Scientist: The target is translationally-controlled tumor protein homolog.

Target sequence: MIIYRDCISNDEMFSDIYKIQEVANGLCLEVEGKMVSRTEGQIDDALIGGNASAEAPESEGSEATVITGVDIVMNHHLQETSFTKESYKKYIKDYMKAIKARLEETKPERVKPFMSGAAEQVKHILANFKNYQFFVGENMNPDGMVGLLDFREDGVTSFMIFFKDGLDVEKC

Starting minibinder: GPLTAEEAYEQLYMERGFRGEFIFRRLLRNVKRVYDPEAFTEEDREEEERDRRTPEEIEEDNRFLAELYGEYGLERDPNQ

Predicted structure:
Amino acid sequence: MIIYRDCISNDEMFSDIYKIQEVANGLCLEVEGKMVSRTEGQIDDALIGGNASAEAPESEGSEATVITGVDIVMNHHLQETSFTKESYKKYIKDYMKAIKARLEETKPERVKPFMSGAAEQVKHILANFKNYQFFVGENMNPDGMVGLLDFREDGVTSFMIFFKDGLDVEKC
Amino acid sequence: GPLTAEEAYEQLYMERGFRGEFIFRRLLRNVKRVYDPEAFTEEDREEEERDRRTPEEIEEDNRFLAELYGEYGLERDPNQ
């Protein structure tokens, strides 16, 4: 099992149980998620918007708590945060500086590709800003990475975007 | 039981202010376009157009990008 950790916070952001692909010329990882409904105390999830699971909870009991969300967010306890464009612009400048400093020490050849690619990605993010939800790791480190949640054009397939250079890969 | 996409989006987005309602309406339009195109109306199309960045927002974003490129010594695409 491979775990992807925020290199700043060390929070687990996702794992290799999802469909993961490189995007933005290898700058980002796109992690495909599913909207699910989870009953507290149950193991199985009910898929939302797709083929309904036959083992979905039949109990409508008032004691059962149902939580709905994207599986990536629920599995890794990602915490939703909010941004204005102005607060995101400030955040992303500080974040790019922090990753640059880390890359200067660990992978100096990645510094220029990351900085140039990240600036282009920021252009894309600002152009689509209203479409995104923003998530941080479980511990809510304000300096850590922010994962972006969006949906495909079909309105049901979810995905998250993470900067690859901001992730540490851990084999378990 | 499993929720429909509309039911899930309503639970997740509707009571979360303007941004939640923006996401909710966008997702429902997209679901209609793919799964129920007869329900996709001209008003849905007009709403999509109104949701795009204004020229003022584009200029403001471009000003920030120019600052970002300059601060870190990055080369901009000459067609930008």
């Amino acid at each position: 099992m491979i775990i992807y950790r925020d290199c700043i916070s060390n929070d687990e952001m996702f794992s290799d149980i999802y469909k993961i692909q490189e995007v933005a010329n290898g700058l980002c990882l796109e992690v495909e998620g599913k909207m699910v409904s989870r009953t507290e105390g149950q193991i199985d999830d009910a898929l939302i918007g797709g083929n309904a699971s036959a083992e979905a909870p039949e109990s409508e009991g008032s004691e059962a708590t149902v939580i709905t969300g994207v599986d990536i967010v629920m599995n890794h306890h990602l915490q939703e945060t909010s941004f204005t464009k102005e607060s995101y612009k400030k955040y992303i400048k500080d974040y790019m500086k922090a990753i640059k400093a880390r890359l200067e020490e660990t992978k100096p050849e990645r510094v220029k590709p990351f900085m140039s690619g990240a600036a282009e990605q920021v252009k894309h993010i600002l152009a689509n800003f209203k479409n995104y939800q923003f998530f941080v790791g479980e511990n809510m480190n304000p300096d850590g990475m922010v994962g972006l949640l969006d949906f495909r054009e079909d309105g049901v397939t979810s995905f998250m975007i993470f900067f690859k250079d901001g992730l540490d890969v851990e084999k378990c | 039981g499993p929720l429909t996409a509309e039911e899930a989006y309503e639970q997740l987005y509707m009571e979360r202010g303007f941004r939640g309602e923006f996401i909710f309406r966008r997702l429902l339009r997209n679901v209609k376009r793919v799964y129920d195109p007869e329900a996709f109306t001209e008003e849905d199309r007009e709403e999509e157009e109104r949701d795009r960045r204004t020229p003022e927002e584009i200029e403001e974003d471009n000003r920030f990008l120019a600052e970002l490129y300059g601060e870190y010594g990055l080369e901009r695409d000459p067609n930008q």

Every structure and outcome here is a computed prediction, not a laboratory measurement.

What does L27N/R76Y do to the binder?

Colleague: Leu27, in helix 2, rests against target Phe151, while the loop residue Arg76 has no steady partner. The design ranks higher and becomes the working design. Asn27 keeps Phe151 and adds target Gly155, and Tyr76 lies against target Lys123. Either added contact could account for the gain.

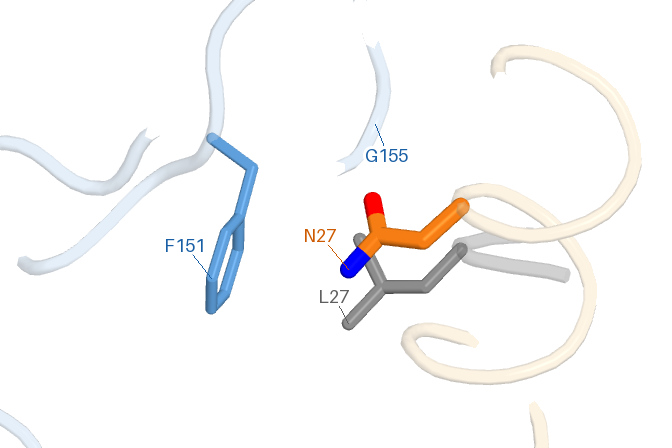
L27N beside target Phe151 and Gly155, with the old side chain gray, the new one orange and target residues blue. These views use one predicted model apiece and draw its polar contacts as dashes; the text counts only contacts that most of the models share.

Scientist: With those carried forward, what about Y9R/F22Y?

Colleague: Tyr9 in helix 1 touches target Phe151, and Phe22 in helix 2 touches target Lys130. The pair is predicted to be tolerated, but without a gain it is not kept. Arg9 finds no lasting contact. Tyr22 still meets Lys130, probably because the ring is preserved.

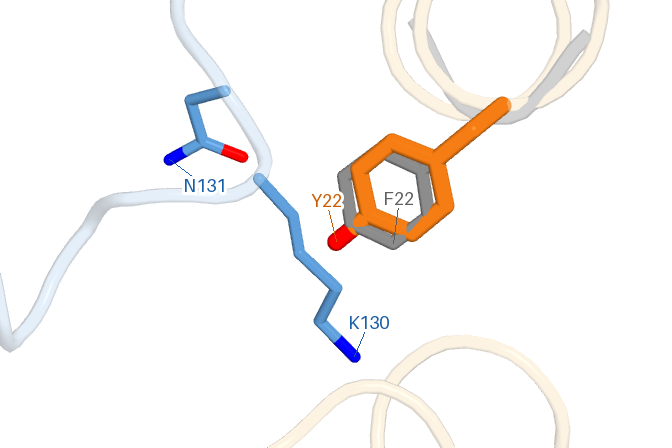
F22Y with target Lys130 and Asn131.

Scientist: And N27H/D51N?

Colleague: Asn27 contacts target Phe151 and Gly155, while Asp51 in helix 3 only grazes target Lys130. The ranking hardly moves, so the working design stays. His27 retains Phe151 but not Gly155, and Asn51 remains peripheral, which may explain why its charge seems dispensable.

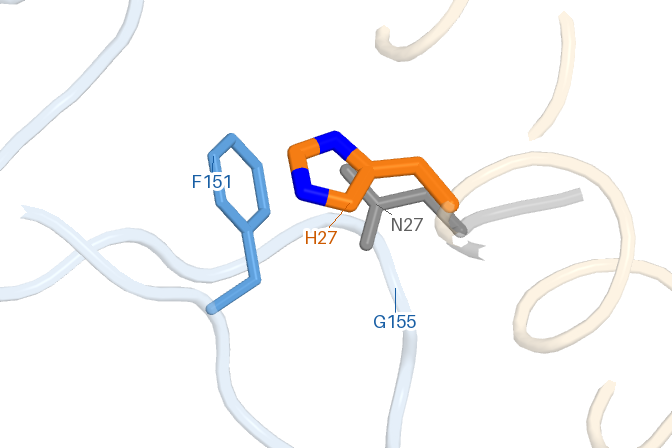
N27H with target Phe151 and Gly155.

Scientist: How does N27Y/N30Q fare?

Colleague: Asn27 sits against target Phe151 and Gly155, and Asn30, a turn along, against target Glu153. This design ranks lower. Tyr27 keeps only Gly155, Gln30 merely brushes the target, and binder Ile23 loses Phe151. The larger side chains may hold helix 2 away from the surface.

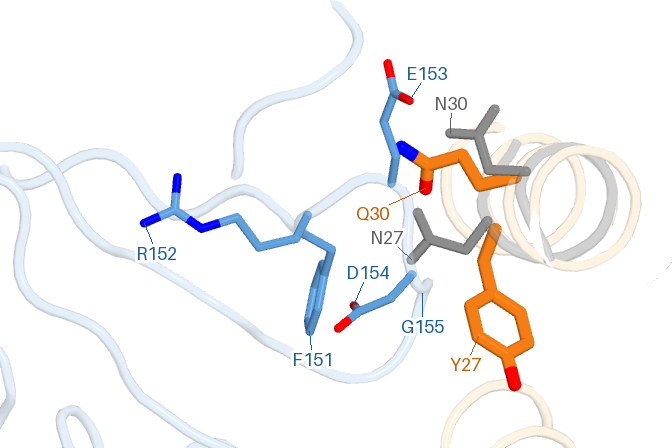
N27Y/N30Q with the target stretch from Phe151 to Gly155.

Scientist: What happens with L12R/Y69M?

Colleague: Leu12 in helix 1 touches target Met35. Tyr69 in helix 4 contacts target Ala119 and Glu120, hydrogen-bonding to the latter's backbone. The design ranks level and is set aside. Arg12 has no steady partner and Met69 keeps only Ala119. Shifts nearby, including binder Phe64 reaching target Ile92, may compensate.

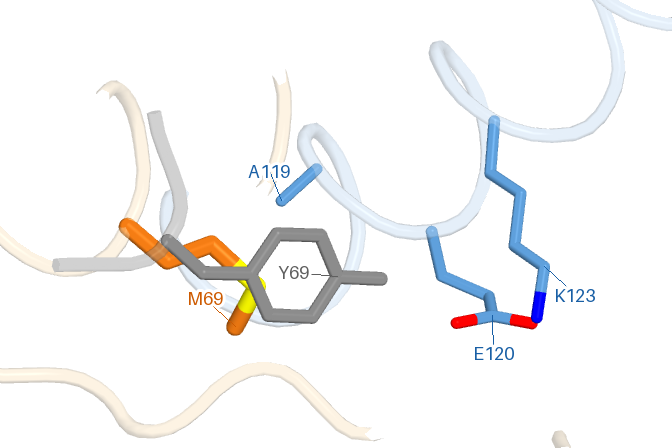
Y69M with target Ala119, Glu120 and Lys123.

Scientist: What about F64E/Y72W, both in helix 4?

Colleague: Phe64 lies against target Lys89, Lys93 and Leu126, and Tyr72 against target Met96 and Met115. Predicted stability is essentially unchanged, and neither substitution is kept. Glu64 forms a salt bridge with Lys89 as binder Asp61 loses its own, while Trp72 extends to target Ala119 and Val122. The broader ring may offset the lost phenylalanine.

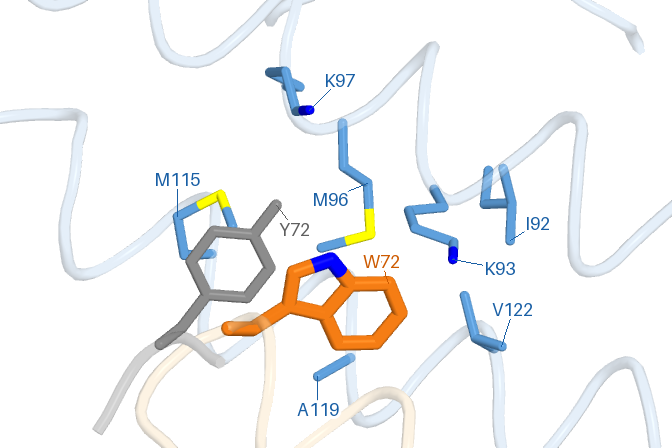
Y72W with target residues including Met96, Met115, Ala119 and Val122.

Scientist: And V31M/E60I?

Colleague: Val31 in helix 2 touches target Gly155, and Glu60 in helix 4 scarcely reaches target Lys89. The substitutions are predicted to be tolerated, leaving the working design as it is. Met31 adds target Val156, apparently to little effect, and Ile60 stays on the margin.

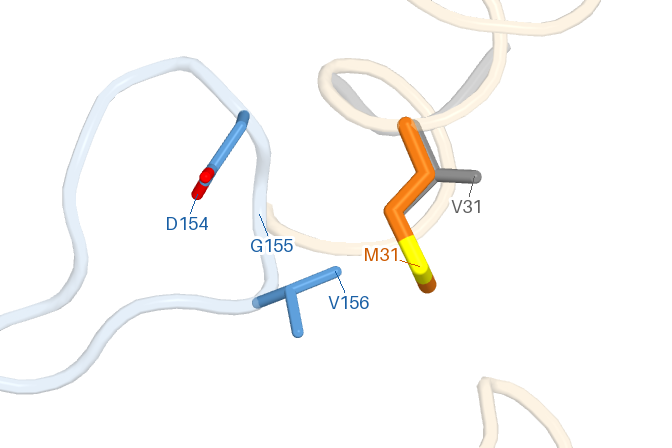
V31M with target Asp154, Gly155 and Val156.

Scientist: Where does L12F/R26H rank?

Colleague: Leu12 contacts target Met35. Arg26 in helix 2 hydrogen-bonds to target Asn131 and forms a salt bridge with target Asp150. The pair is predicted to destabilize the complex. Phe12 adds target Gly69, but His26 only leans on Asn131, and binder Ile23 and Asn27 lose contacts too. Histidine, shorter and mostly uncharged, probably cannot replace arginine here, though Phe12 may share the blame.

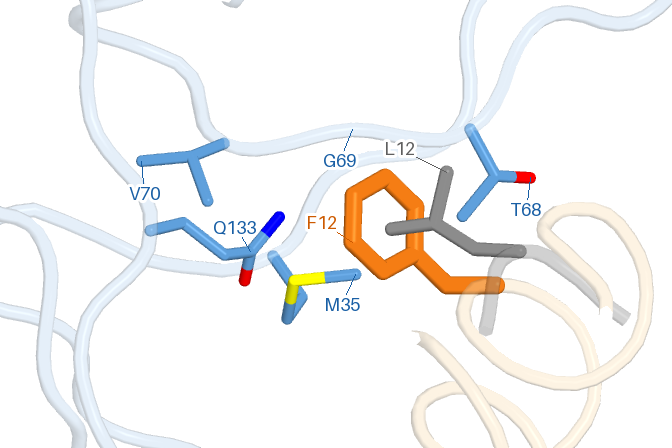
L12F with target Met35, Thr68, Gly69, Val70 and Gln133.

Scientist: What comes of I23M/Y69W?

Colleague: Ile23 in helix 2 nestles among target Asn131, Gln133 and Phe151, and Tyr69 meets target Ala119 and Glu120. The design ranks about the same and is not adopted. Met23 contacts target Tyr132 and Gln133, while Trp69 keeps its neighbors without the hydrogen bond. As with Met69, that bond looks dispensable.

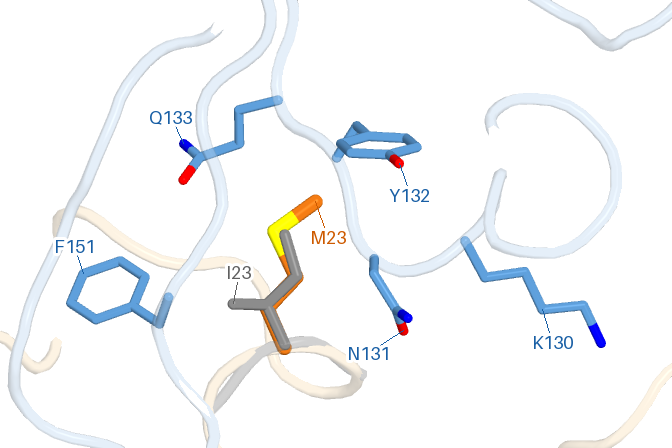
I23M with target Lys130, Asn131, Tyr132, Gln133 and Phe151.

Scientist: And N27L/L65I?

Colleague: Asn27 touches target Phe151 and Gly155, and Leu65 in helix 4 fits against target Val122, Lys123 and Leu126. Together the substitutions are predicted to be damaging. The restored Leu27 loses Gly155, and Ile65 loses Leu126. Isoleucine branches closer to the backbone and may fit less well, but its effect cannot be separated from the reversion.

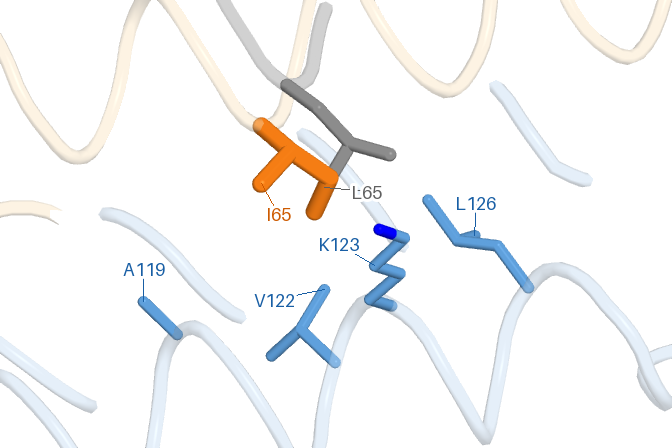
L65I with target Ala119, Val122, Lys123 and Leu126.

Scientist: What does D61V/E71Y do?

Colleague: Both helix 4 acids form salt bridges, Asp61 with target Lys85 and Lys89, and Glu71 with target Lys93. The design ranks far lower. Val61 retains only a contact with target Leu126, and Tyr71 just skims target Lys97. Binder Glu60 picks up Lys89, but the lost charge pairing along this lysine-rich helix probably outweighs that.

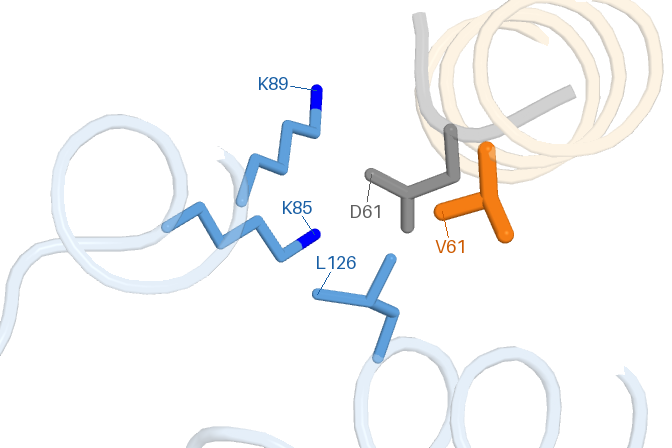
D61V with target Lys85, Lys89 and Leu126.

Scientist: How about N27Y/Y35H?

Colleague: Asn27 meets target Phe151 and Gly155, while Tyr35, further along helix 2, hardly reaches target Asp154. This ranks below the working design. Yet Tyr27 adds target Met35 and Val156, and His35 hydrogen-bonds to the Asp154 backbone, so the contacts do not explain the drop. Tyr27 is suspect, having also appeared in the lower-ranked N27Y/N30Q design.

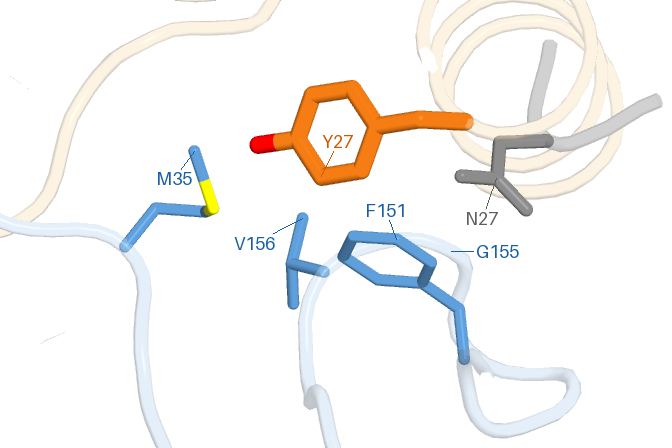
N27Y with target Met35, Phe151, Gly155 and Val156.

Scientist: What happens with R19L/V34Y?

Colleague: Arg19, in the loop after helix 1, hydrogen-bonds to the backbone of target Phe129 and Tyr132. Val34 in helix 2 grazes target Glu153 and Asp154. The pair is predicted to be advantageous, and this becomes the working design. Leu19 settles on target Phe151 and Tyr34 on Asp154. In helix 1, binder Glu15 and Phe18 gain target Met35, while Arg16 loses its salt bridge to target Glu80. Better nonpolar packing may outweigh the lost polar bonds, though neither substitution can be credited alone.

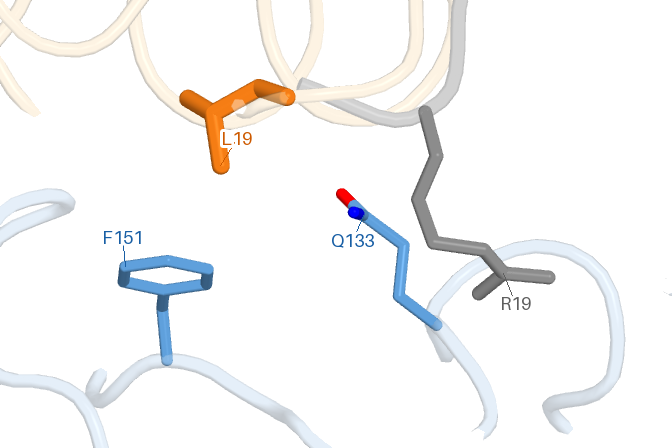
R19L with target Gln133 and Phe151, the old binder overlaid on the new pose.

Scientist: From there, what about Q11W/Y35L?

Colleague: Gln11 in helix 1 hydrogen-bonds to the backbone of target Val156, and Tyr35 now rests on target Asp154 and Val156. The ranking holds steady, so neither substitution is retained. Trp11 lies against target Met35 and Val36, whereas Leu35 has no lasting contact. The gains and losses may cancel.

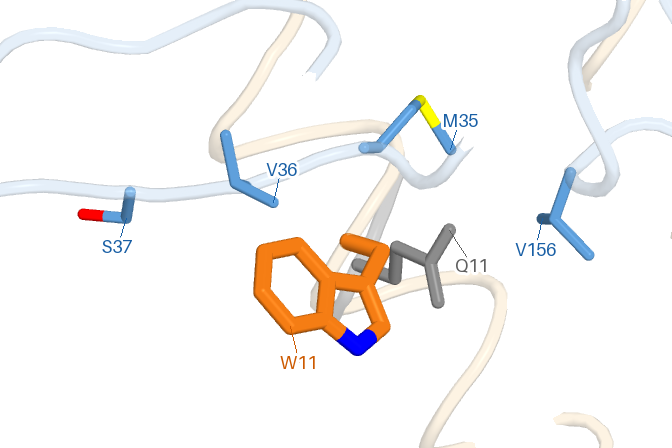
Q11W with target Met35, Val36, Ser37 and Val156.

Scientist: And F18M/E57K?

Colleague: Phe18 sits among target Met35, Gly69, Val70, Phe135 and Leu149, its backbone hydrogen-bonded to target Gln133. Glu57 in helix 4 has no steady partner. The pair is predicted to be tolerated but is not kept. Met18 loses Phe135 and Leu149 while preserving the rest, and Lys57 stays unengaged. A flexible hydrophobic side chain seems adequate at position 18.

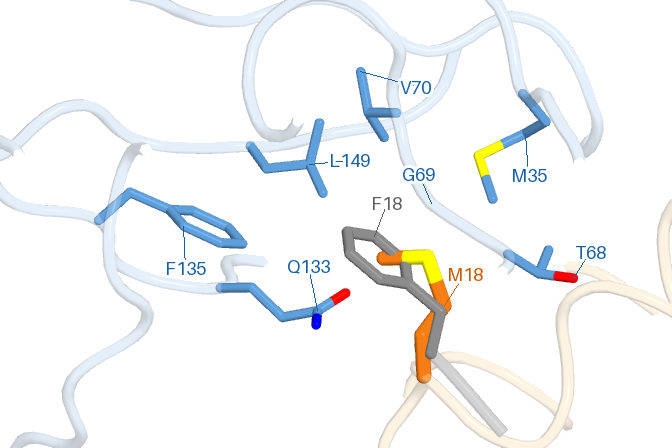
F18M with target residues including Met35, Val70, Gln133, Phe135 and Leu149.

Scientist: Which design is best overall?

Colleague: The one carrying R19L/L27N/V34Y/R76Y. It ranks far higher than the start, and its interface is predicted with confidence.

Final sequence: GPLTAEEAYEQLYMERGFLGEFIFRRNLRNVKRYYDPEAFTEEDREEEERDRRTPEEIEEDNRFLAELYGEYGLEYDPNQ

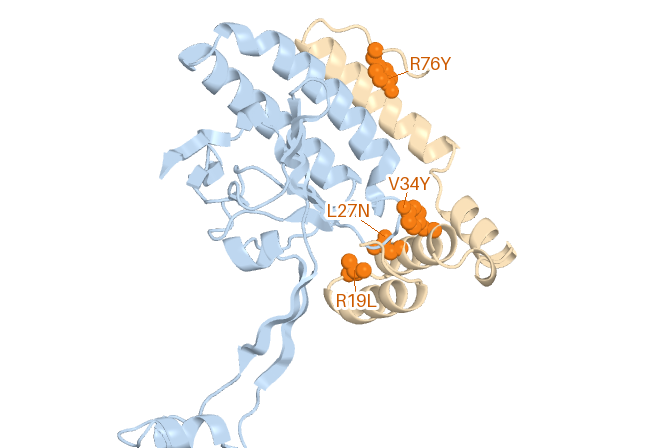
The final complex, with the target pale blue, the binder pale orange and side chains that differ from the start as orange spheres.

Scientist: What does this target want from a binder?

Colleague: Substitutions came in pairs, so preferences at single positions are inferences. On helix 4, the predictions favor the acids Asp61 and Glu71 facing target Lys85, Lys89 and Lys93. Beside them, binder Leu65, Leu68 and an aromatic residue at 72 cover the nonpolar surface around target Met96, Val122 and Leu126, and binder Tyr76 lies against target Lys123.

On the target's strands and adjoining loop, they favor hydrophobic side chains at binder positions 18, 19 and 23, Arg26 paired with target Asp150, a modest polar residue such as Asn27 by target Phe151 and Gly155, and Tyr34 against target Asp154. Binder positions 9, 51, 57, 60 and 69 appear more permissive.

The predictions disfavor designs with tyrosine at 27, histidine at 26, or Leu27 together with Ile65, and above all the joint loss of the acids at 61 and 71.